Fitting a helical minibinder to a Crp/Fnr family regulator

The binding site on this Crp/Fnr family transcriptional regulator from Burkholderiales is chemically mixed. Its helices set aliphatic side chains among glutamines, and the adjoining loops and strands add aromatic and charged groups. A binder must cover the nonpolar surface without leaving buried polar groups short of partners. All structures and binding effects described here are computed, and none is measured.

The target sequence is MNNTENHLIERLPKGVQNRFLARCELINLVPSTELSKRGTTLTHAYFPNTGCIALVIDIDIDIDSHASLEVGVVGRESMLGSELLLGVFKTPWRAVVQGAGTCWRIETRALRQAMTDIQALPALLQRHLMVRVHQQQALAAALVRIAH

The starting binder, 72 residues arranged in two helices, is SSSDEDEKKKILEEFKKKADSLVEKADSLSKKLEDAVNEGDEAKSWEILAERMEVIYELIDEIIDAFSKMLQ

Predicted starting complex, target first:
């Protein structure tokens, strides 16, 4: 097994890590792969080991022009699928692989079961989500100032 | 044109009002989250995180809509 695992998963006790990873599939992150569309529900959560996933908003200006803005990056310190944990499904962004790498992927149902079965997992992911939500709020506030 | 400028001014004013309300709500929820964490109330902390993320996502949607209209 490669020692370049996702840093959230690495914060779990080692025996717990194996229990969680047994529910995951190791996949390759292939650049330009779209993992989710705006407003759709993810069927999996993603925990990158290497590489990265961009969160992108699209602004339609007219028939011939649009703009895209990267509003977040999910790498080895983070996870894609925070909304699955919170039951918040109406995402304003799409998720696209930006940097190639490997990633632990887990189905939505398996993740919810793991949150029930693996005692250390809820507290770890809650702490991560506190940081993520704070960062997303700060970004949204900055975008409001740019709109002015 | 003057009519076009008036329309964009109205769009911006409506956006500012909605965005300010959502920012204030997100800030209030951030404070409530700190309180729930300090009290050790994990169930409440999850609820506030969910509500806060919904507000933030709604704000981002409003920003996208405003940018689209203002740049036309």
């Amino acid at each position: 097994m490669n020692n370049t695992e996702n840093h959230l998963i690495e914060r779990l006790p080692k025996g717990v890590q194996n229990r969680f990873l047994a529910r995951c599939e190791l996949i390759n992150l292939v650049p330009s792969t779209e993992l989710s569309k705006r407003g759709t529900t993810l069927t999996h959560a993603y925990f990158p080991n290497t590489g990265c996933i961009a969160l992108v908003i699209d602004i339609d200006i007219d028939i011939d022009s649009h703009a895209s803005l990267e509003v977040g990056v999910v790498g080895r310190e983070s996870m894609l699928g925070s909304e699955l944990l919170l039951g918040v499904f109406k995402t304003p962004w799409r998720a696209v692989v930006q940097g190639a790498g490997t990633c632990w992927r887990i189905e939505t149902r398996a993740l919810r079961q793991a949150m029930t079965d693996i005692q250390a997992l809820p507290a770890l992911l809650q702490r991560h989500l506190m940081v993520r939500v704070h960062q997303q709020q700060a970004l949204a506030a900055a975008l409001v100032r740019i709109a002015h | 044109s003057s009519s076009d400028e008036d329309e964009k001014k109205k769009i911006l004013e409506e956006f500012k009002k909605k965005a300010d309300s959502l920012v204030e709500k997100a800030d209030s929820l951030s404070k409530k989250l700190e309180d729930a964490v300090n009290e050790g109330d994990e169930a409440k902390s999850w609820e506030i995180l969910a509500e806060r993320m919904e507000v933030i996502y709604e704000l981002i949607d409003e920003i996208i809509d405003a940018f689209s209209k203002m740049l036309q």

Each mutant is compared with the parent, meaning the best design up to that point. Edits always refer to binder positions.

If K16S+S68W is applied, predicted binding goes down. In the first helix, serine 16 keeps the lysine's contact with target H148 and adds a hydrogen bond. In the second, tryptophan 68 gives up the serine's hydrogen bond to the backbone of target D60 and only grazes that residue. Trading a bond for unused bulk may be the cost, though neither edit is tested alone.

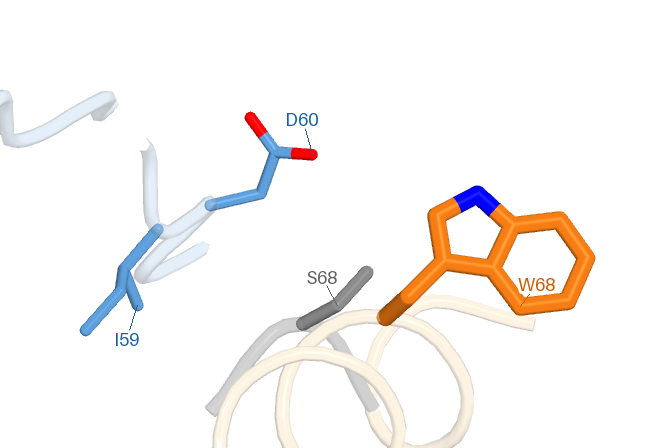
S68W beside target I59 and D60, with the old side chain gray, the new one orange and target residues blue. Each close-up shows one of several predicted models, with close polar atoms joined by dashes; the text counts only contacts that most of the models share.

With L12V+K16H+I56L, binding is expected to fall sharply. Valine 12 loses a marginal contact with target A147 and H148, histidine 16 hydrogen-bonds to target H148, and leucine 56 meets target V133, Q136 and Q137 just as isoleucine does. These modest changes do not explain so large a loss.

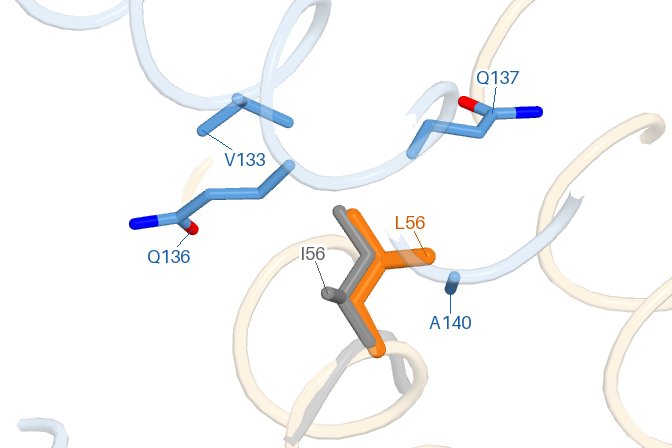
I56L with target V133, Q136, Q137 and A140.

Mutant S45N+L49P+I60L has much lower predicted affinity than the parent. Binder L49 lies against target L86, L129, M130 and V133, whereas proline retains only M130. Proline also lacks the amide hydrogen that a helix needs, making it the likeliest culprit. Asparagine 45 gains a backbone hydrogen bond with target Q126 and leucine 60 reaches target A140, evidently without compensating.

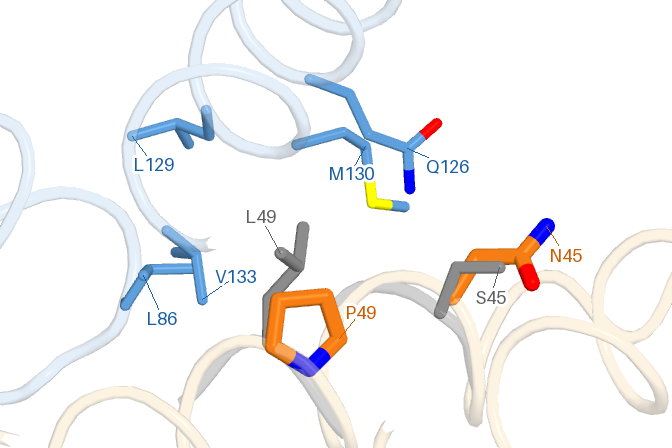
L49P and S45N with target L86, Q126, L129, M130 and V133.

Applying K16L+D61Y raises predicted binding, and this mutant becomes the parent. Leucine 16 still rests on target H148. At binder position 61, a salt bridge to target R38 gives way to a tyrosine that lies against R38, K90, T91 and P92 and hydrogen-bonds to the backbone of K90 and T91. A ring covering this loop plausibly offers more than an ion pair competing with water, although the two edits arrive together.

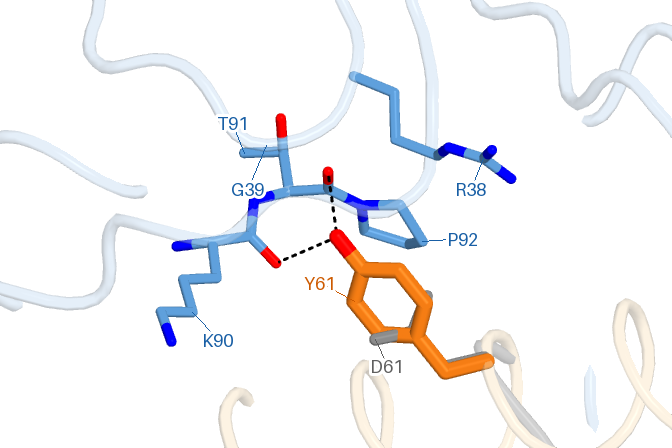
D61Y with target R38, G39, K90, T91 and P92.

With I60S, binding is expected to stay about level. Serine touches target P92 as isoleucine does. Since a small polar residue substitutes so readily, isoleucine probably contributes little here.

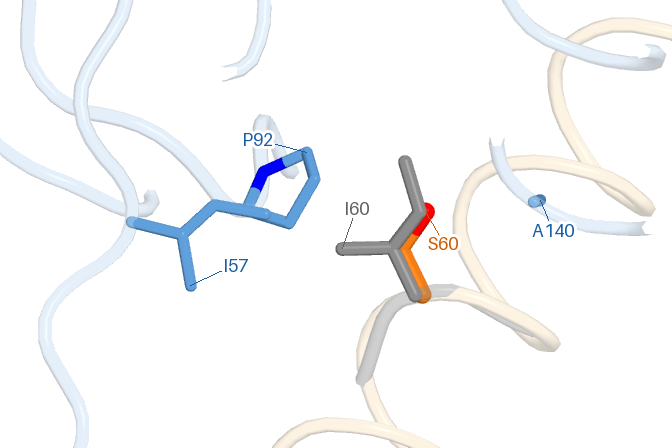
I60S with target I57, P92 and A140.

Mutant L16F has lower modelled affinity than the parent. Phenylalanine extends the contact from target H148 to V144 and A147, so the loss is not one of coverage. The rigid ring may fit poorly against this end of the target helix.

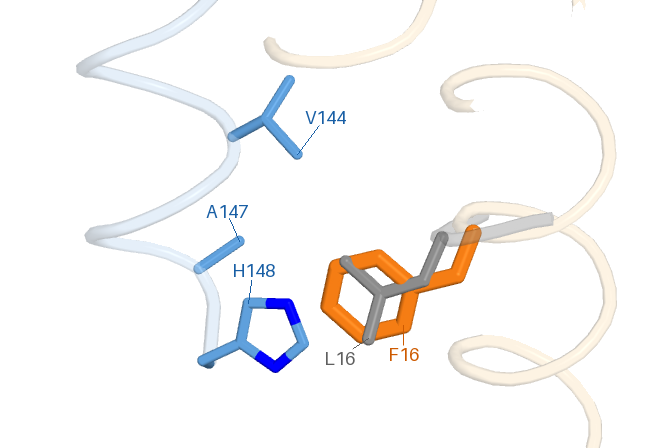
L16F with target V144, A147 and H148.

If V23L is applied, predicted binding goes up, and the edit is carried forward. Both side chains reach from the first helix to target A141, so the contacts give no clear reason. Leucine may fill the space beside this small residue better, and it generally suits a helix more than valine does.

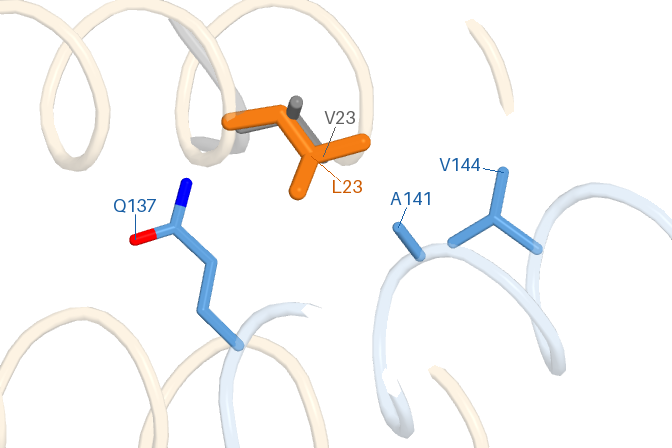
V23L with target Q137, A141 and V144.

With F15R+Y61W, binding is expected to decrease. Arginine 15 abandons the phenylalanine's contact with target A147. Tryptophan 61 stays on the target loop but loses the packing against K90 and the hydrogen bond to T91. Either edit could be responsible.

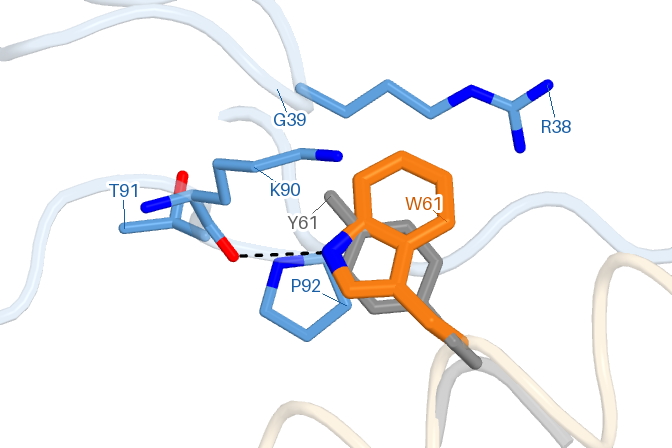
Y61W with target R38, G39, K90, T91 and P92.

Mutant Y57F roughly matches the parent in predicted affinity. The ring remains against target V88, T91, P92 and W93 and also meets E83 and K90. The hydroxyl appears dispensable, and the parent keeps its tyrosine.

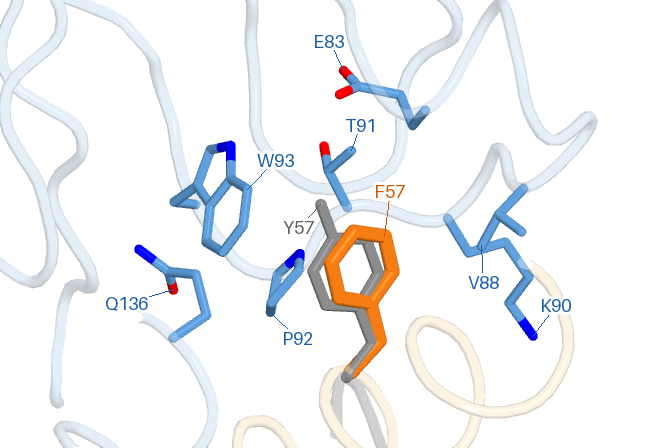
Y57F with target E83, V88, K90, T91, P92, W93 and Q136.

Applying M53Q+I56V+I60W increases predicted binding, giving a new parent. Where isoleucine 60 touches only target P92, tryptophan also reaches I57, V71, W93, L139, A140 and L143 and hydrogen-bonds to the backbone of Q136. The indole suits a nonpolar pocket with a backbone carbonyl available to accept its NH. Glutamine 53 preserves the methionine's packing and adds a hydrogen bond to target Q136, while the smaller valine 56 withdraws from target V133. Filling the pocket is the most likely source of the gain, but no mutant isolates it.

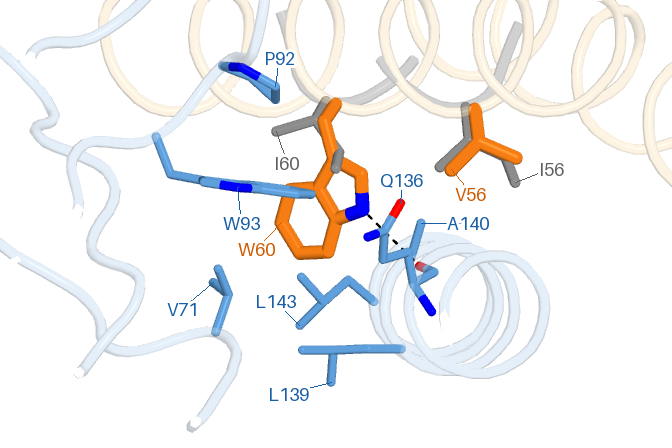
I60W and I56V with target V71, P92, W93, Q136, L139, A140 and L143.

With L16K+Y57F, binding is expected to remain about the same. Lysine 16 keeps target H148 but releases A147, and phenylalanine 57 holds the tyrosine's loop contacts while adding target E83. Because Y57F alone is neutral, restoring lysine seems harmless, which points to D61Y as the main contributor in K16L+D61Y.

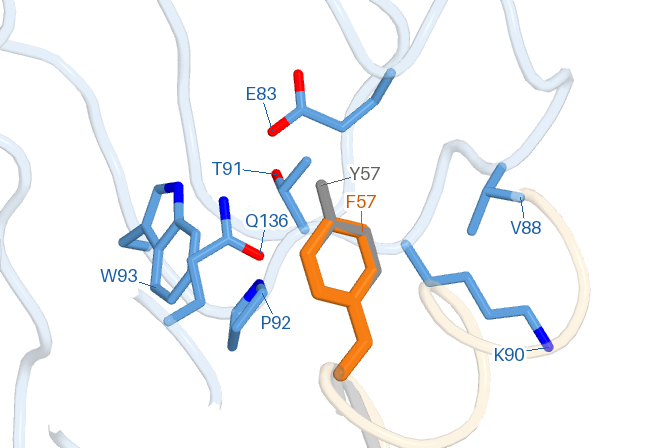
Y57F with target E83, V88, K90, T91, P92, W93 and Q136.

Mutant R52K+L71A is close to the parent in computed affinity. Lysine 52 reproduces the arginine's packing on target V133 and its hydrogen bond to Q137. Alanine 71, near the binder's C terminus, still touches target I61, suggesting little need for a large side chain there.

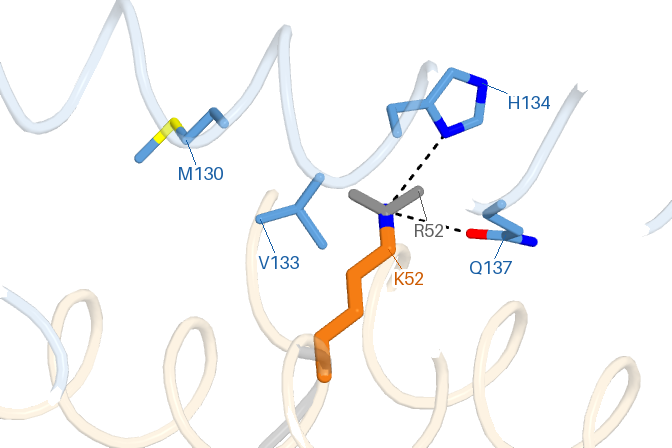
R52K with target M130, V133, H134 and Q137.

If A50L+R52K+Y61F is applied, predicted binding stays essentially flat. Leucine 50 adds target F89 to its contact with L86, and lysine 52 again stands in for arginine. Phenylalanine 61 loses target R38 and the backbone hydrogen bonds but still covers K90, T91 and P92. The ring may matter more than the hydroxyl, unless leucine 50 masks a loss.

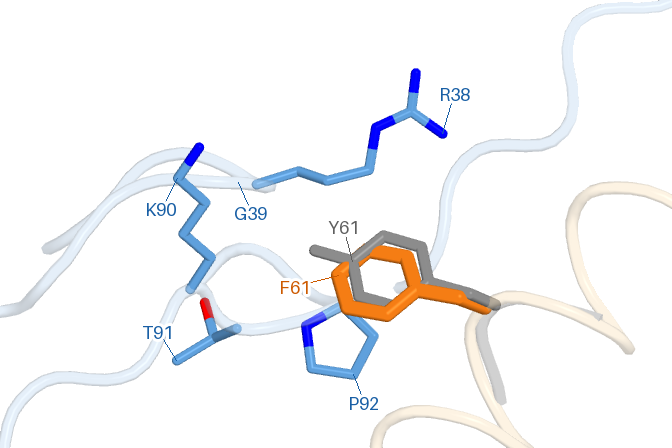
Y61F with target R38, G39, K90, T91 and P92.

With A26V, binding is expected to weaken. Valine contacts target Q137 as alanine does, but binder D27 and R52 both lose their hydrogen bonds to that glutamine, and binder V37 leaves target M130. The branched side chain probably crowds a close approach between helices.

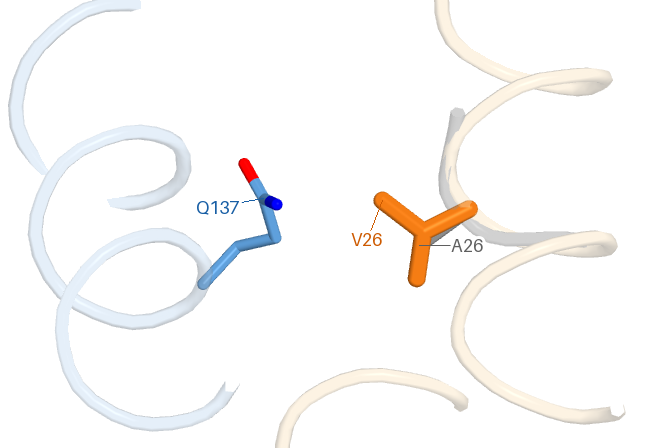
A26V beside target Q137.

Mutant Y57F+L71A shows about the same predicted affinity as the parent. Phenylalanine 57 keeps the tyrosine's partners, while alanine 71 now only brushes target I59, D60 and I61. Leucine's hold on this strand seems to add little.

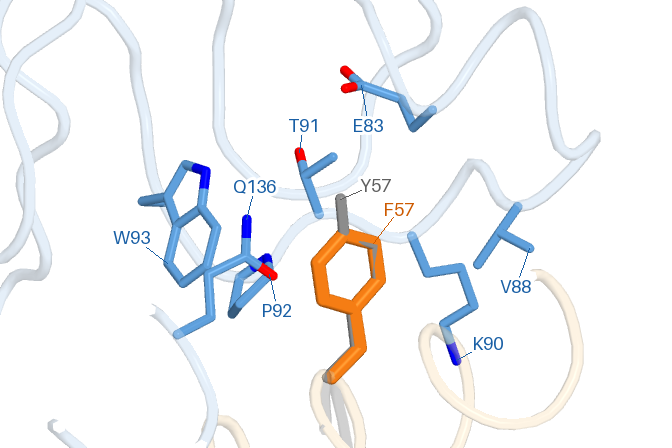
Y57F with target E83, V88, K90, T91, P92, W93 and Q136.

Applying L12R+R52Y+E54Y leaves predicted binding roughly unchanged. Arginine 12 replaces a faint contact with a hydrogen bond to the backbone of target A147 and packs against H148. Tyrosine 52 retains target V133 and the bond to Q137 while adding H134, and tyrosine 54 touches target V88 as glutamate does. The added contacts may be too exposed to repay the cost of displacing water.

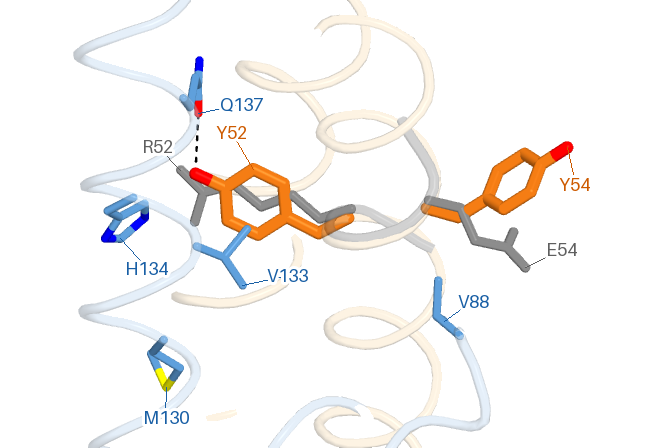
R52Y and E54Y with target V88, M130, V133, H134 and Q137.

The best design overall carries K16L+V23L+M53Q+I56V+I60W+D61Y. It is predicted to bind far better than the starting design, with a confidently modelled interface.

Its sequence is SSSDEDEKKKILEEFLKKADSLLEKADSLSKKLEDAVNEGDEAKSWEILAERQEVVYELWYEIIDAFSKMLQ

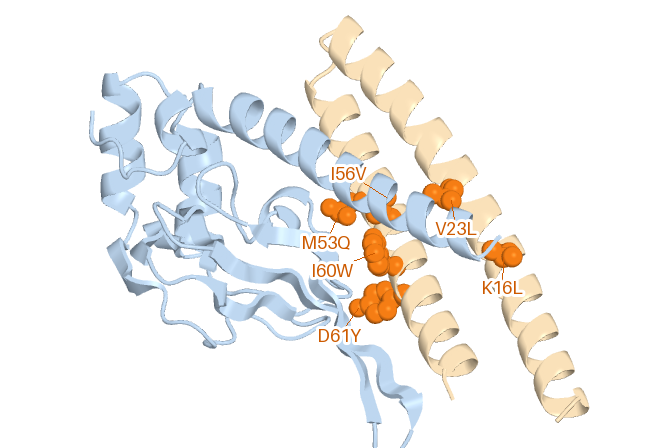
The final complex, with the target pale blue, the binder pale orange and side chains that differ from the start as orange spheres.

The predictions favor an interface carried largely by the binder's second helix. They favor tryptophan at position 60 in the pocket bounded by target P92, W93, L139 and L143, with tyrosine or phenylalanine at 57 and 61 along the neighboring loop. Binder W46, never varied, and L49 cover the nonpolar patch around target L86 and L129. Glutamine 53 and valine 56 accompany tryptophan 60 beside target Q136, and position 52 accepts several long hydrogen-bond donors facing target Q137. On the first helix, the models prefer leucine at 23, alanine at 26, and leucine or lysine at 16.

The clearest edits to avoid, by prediction, are phenylalanine at 16 and valine at 26. Proline at 49, tryptophan at 68, arginine at 15 paired with tryptophan at 61, and the combination L12V+K16H+I56L are also disfavored, though each is seen only in a mutant with several edits. Extra contacts alone do not reliably improve predicted binding at this site.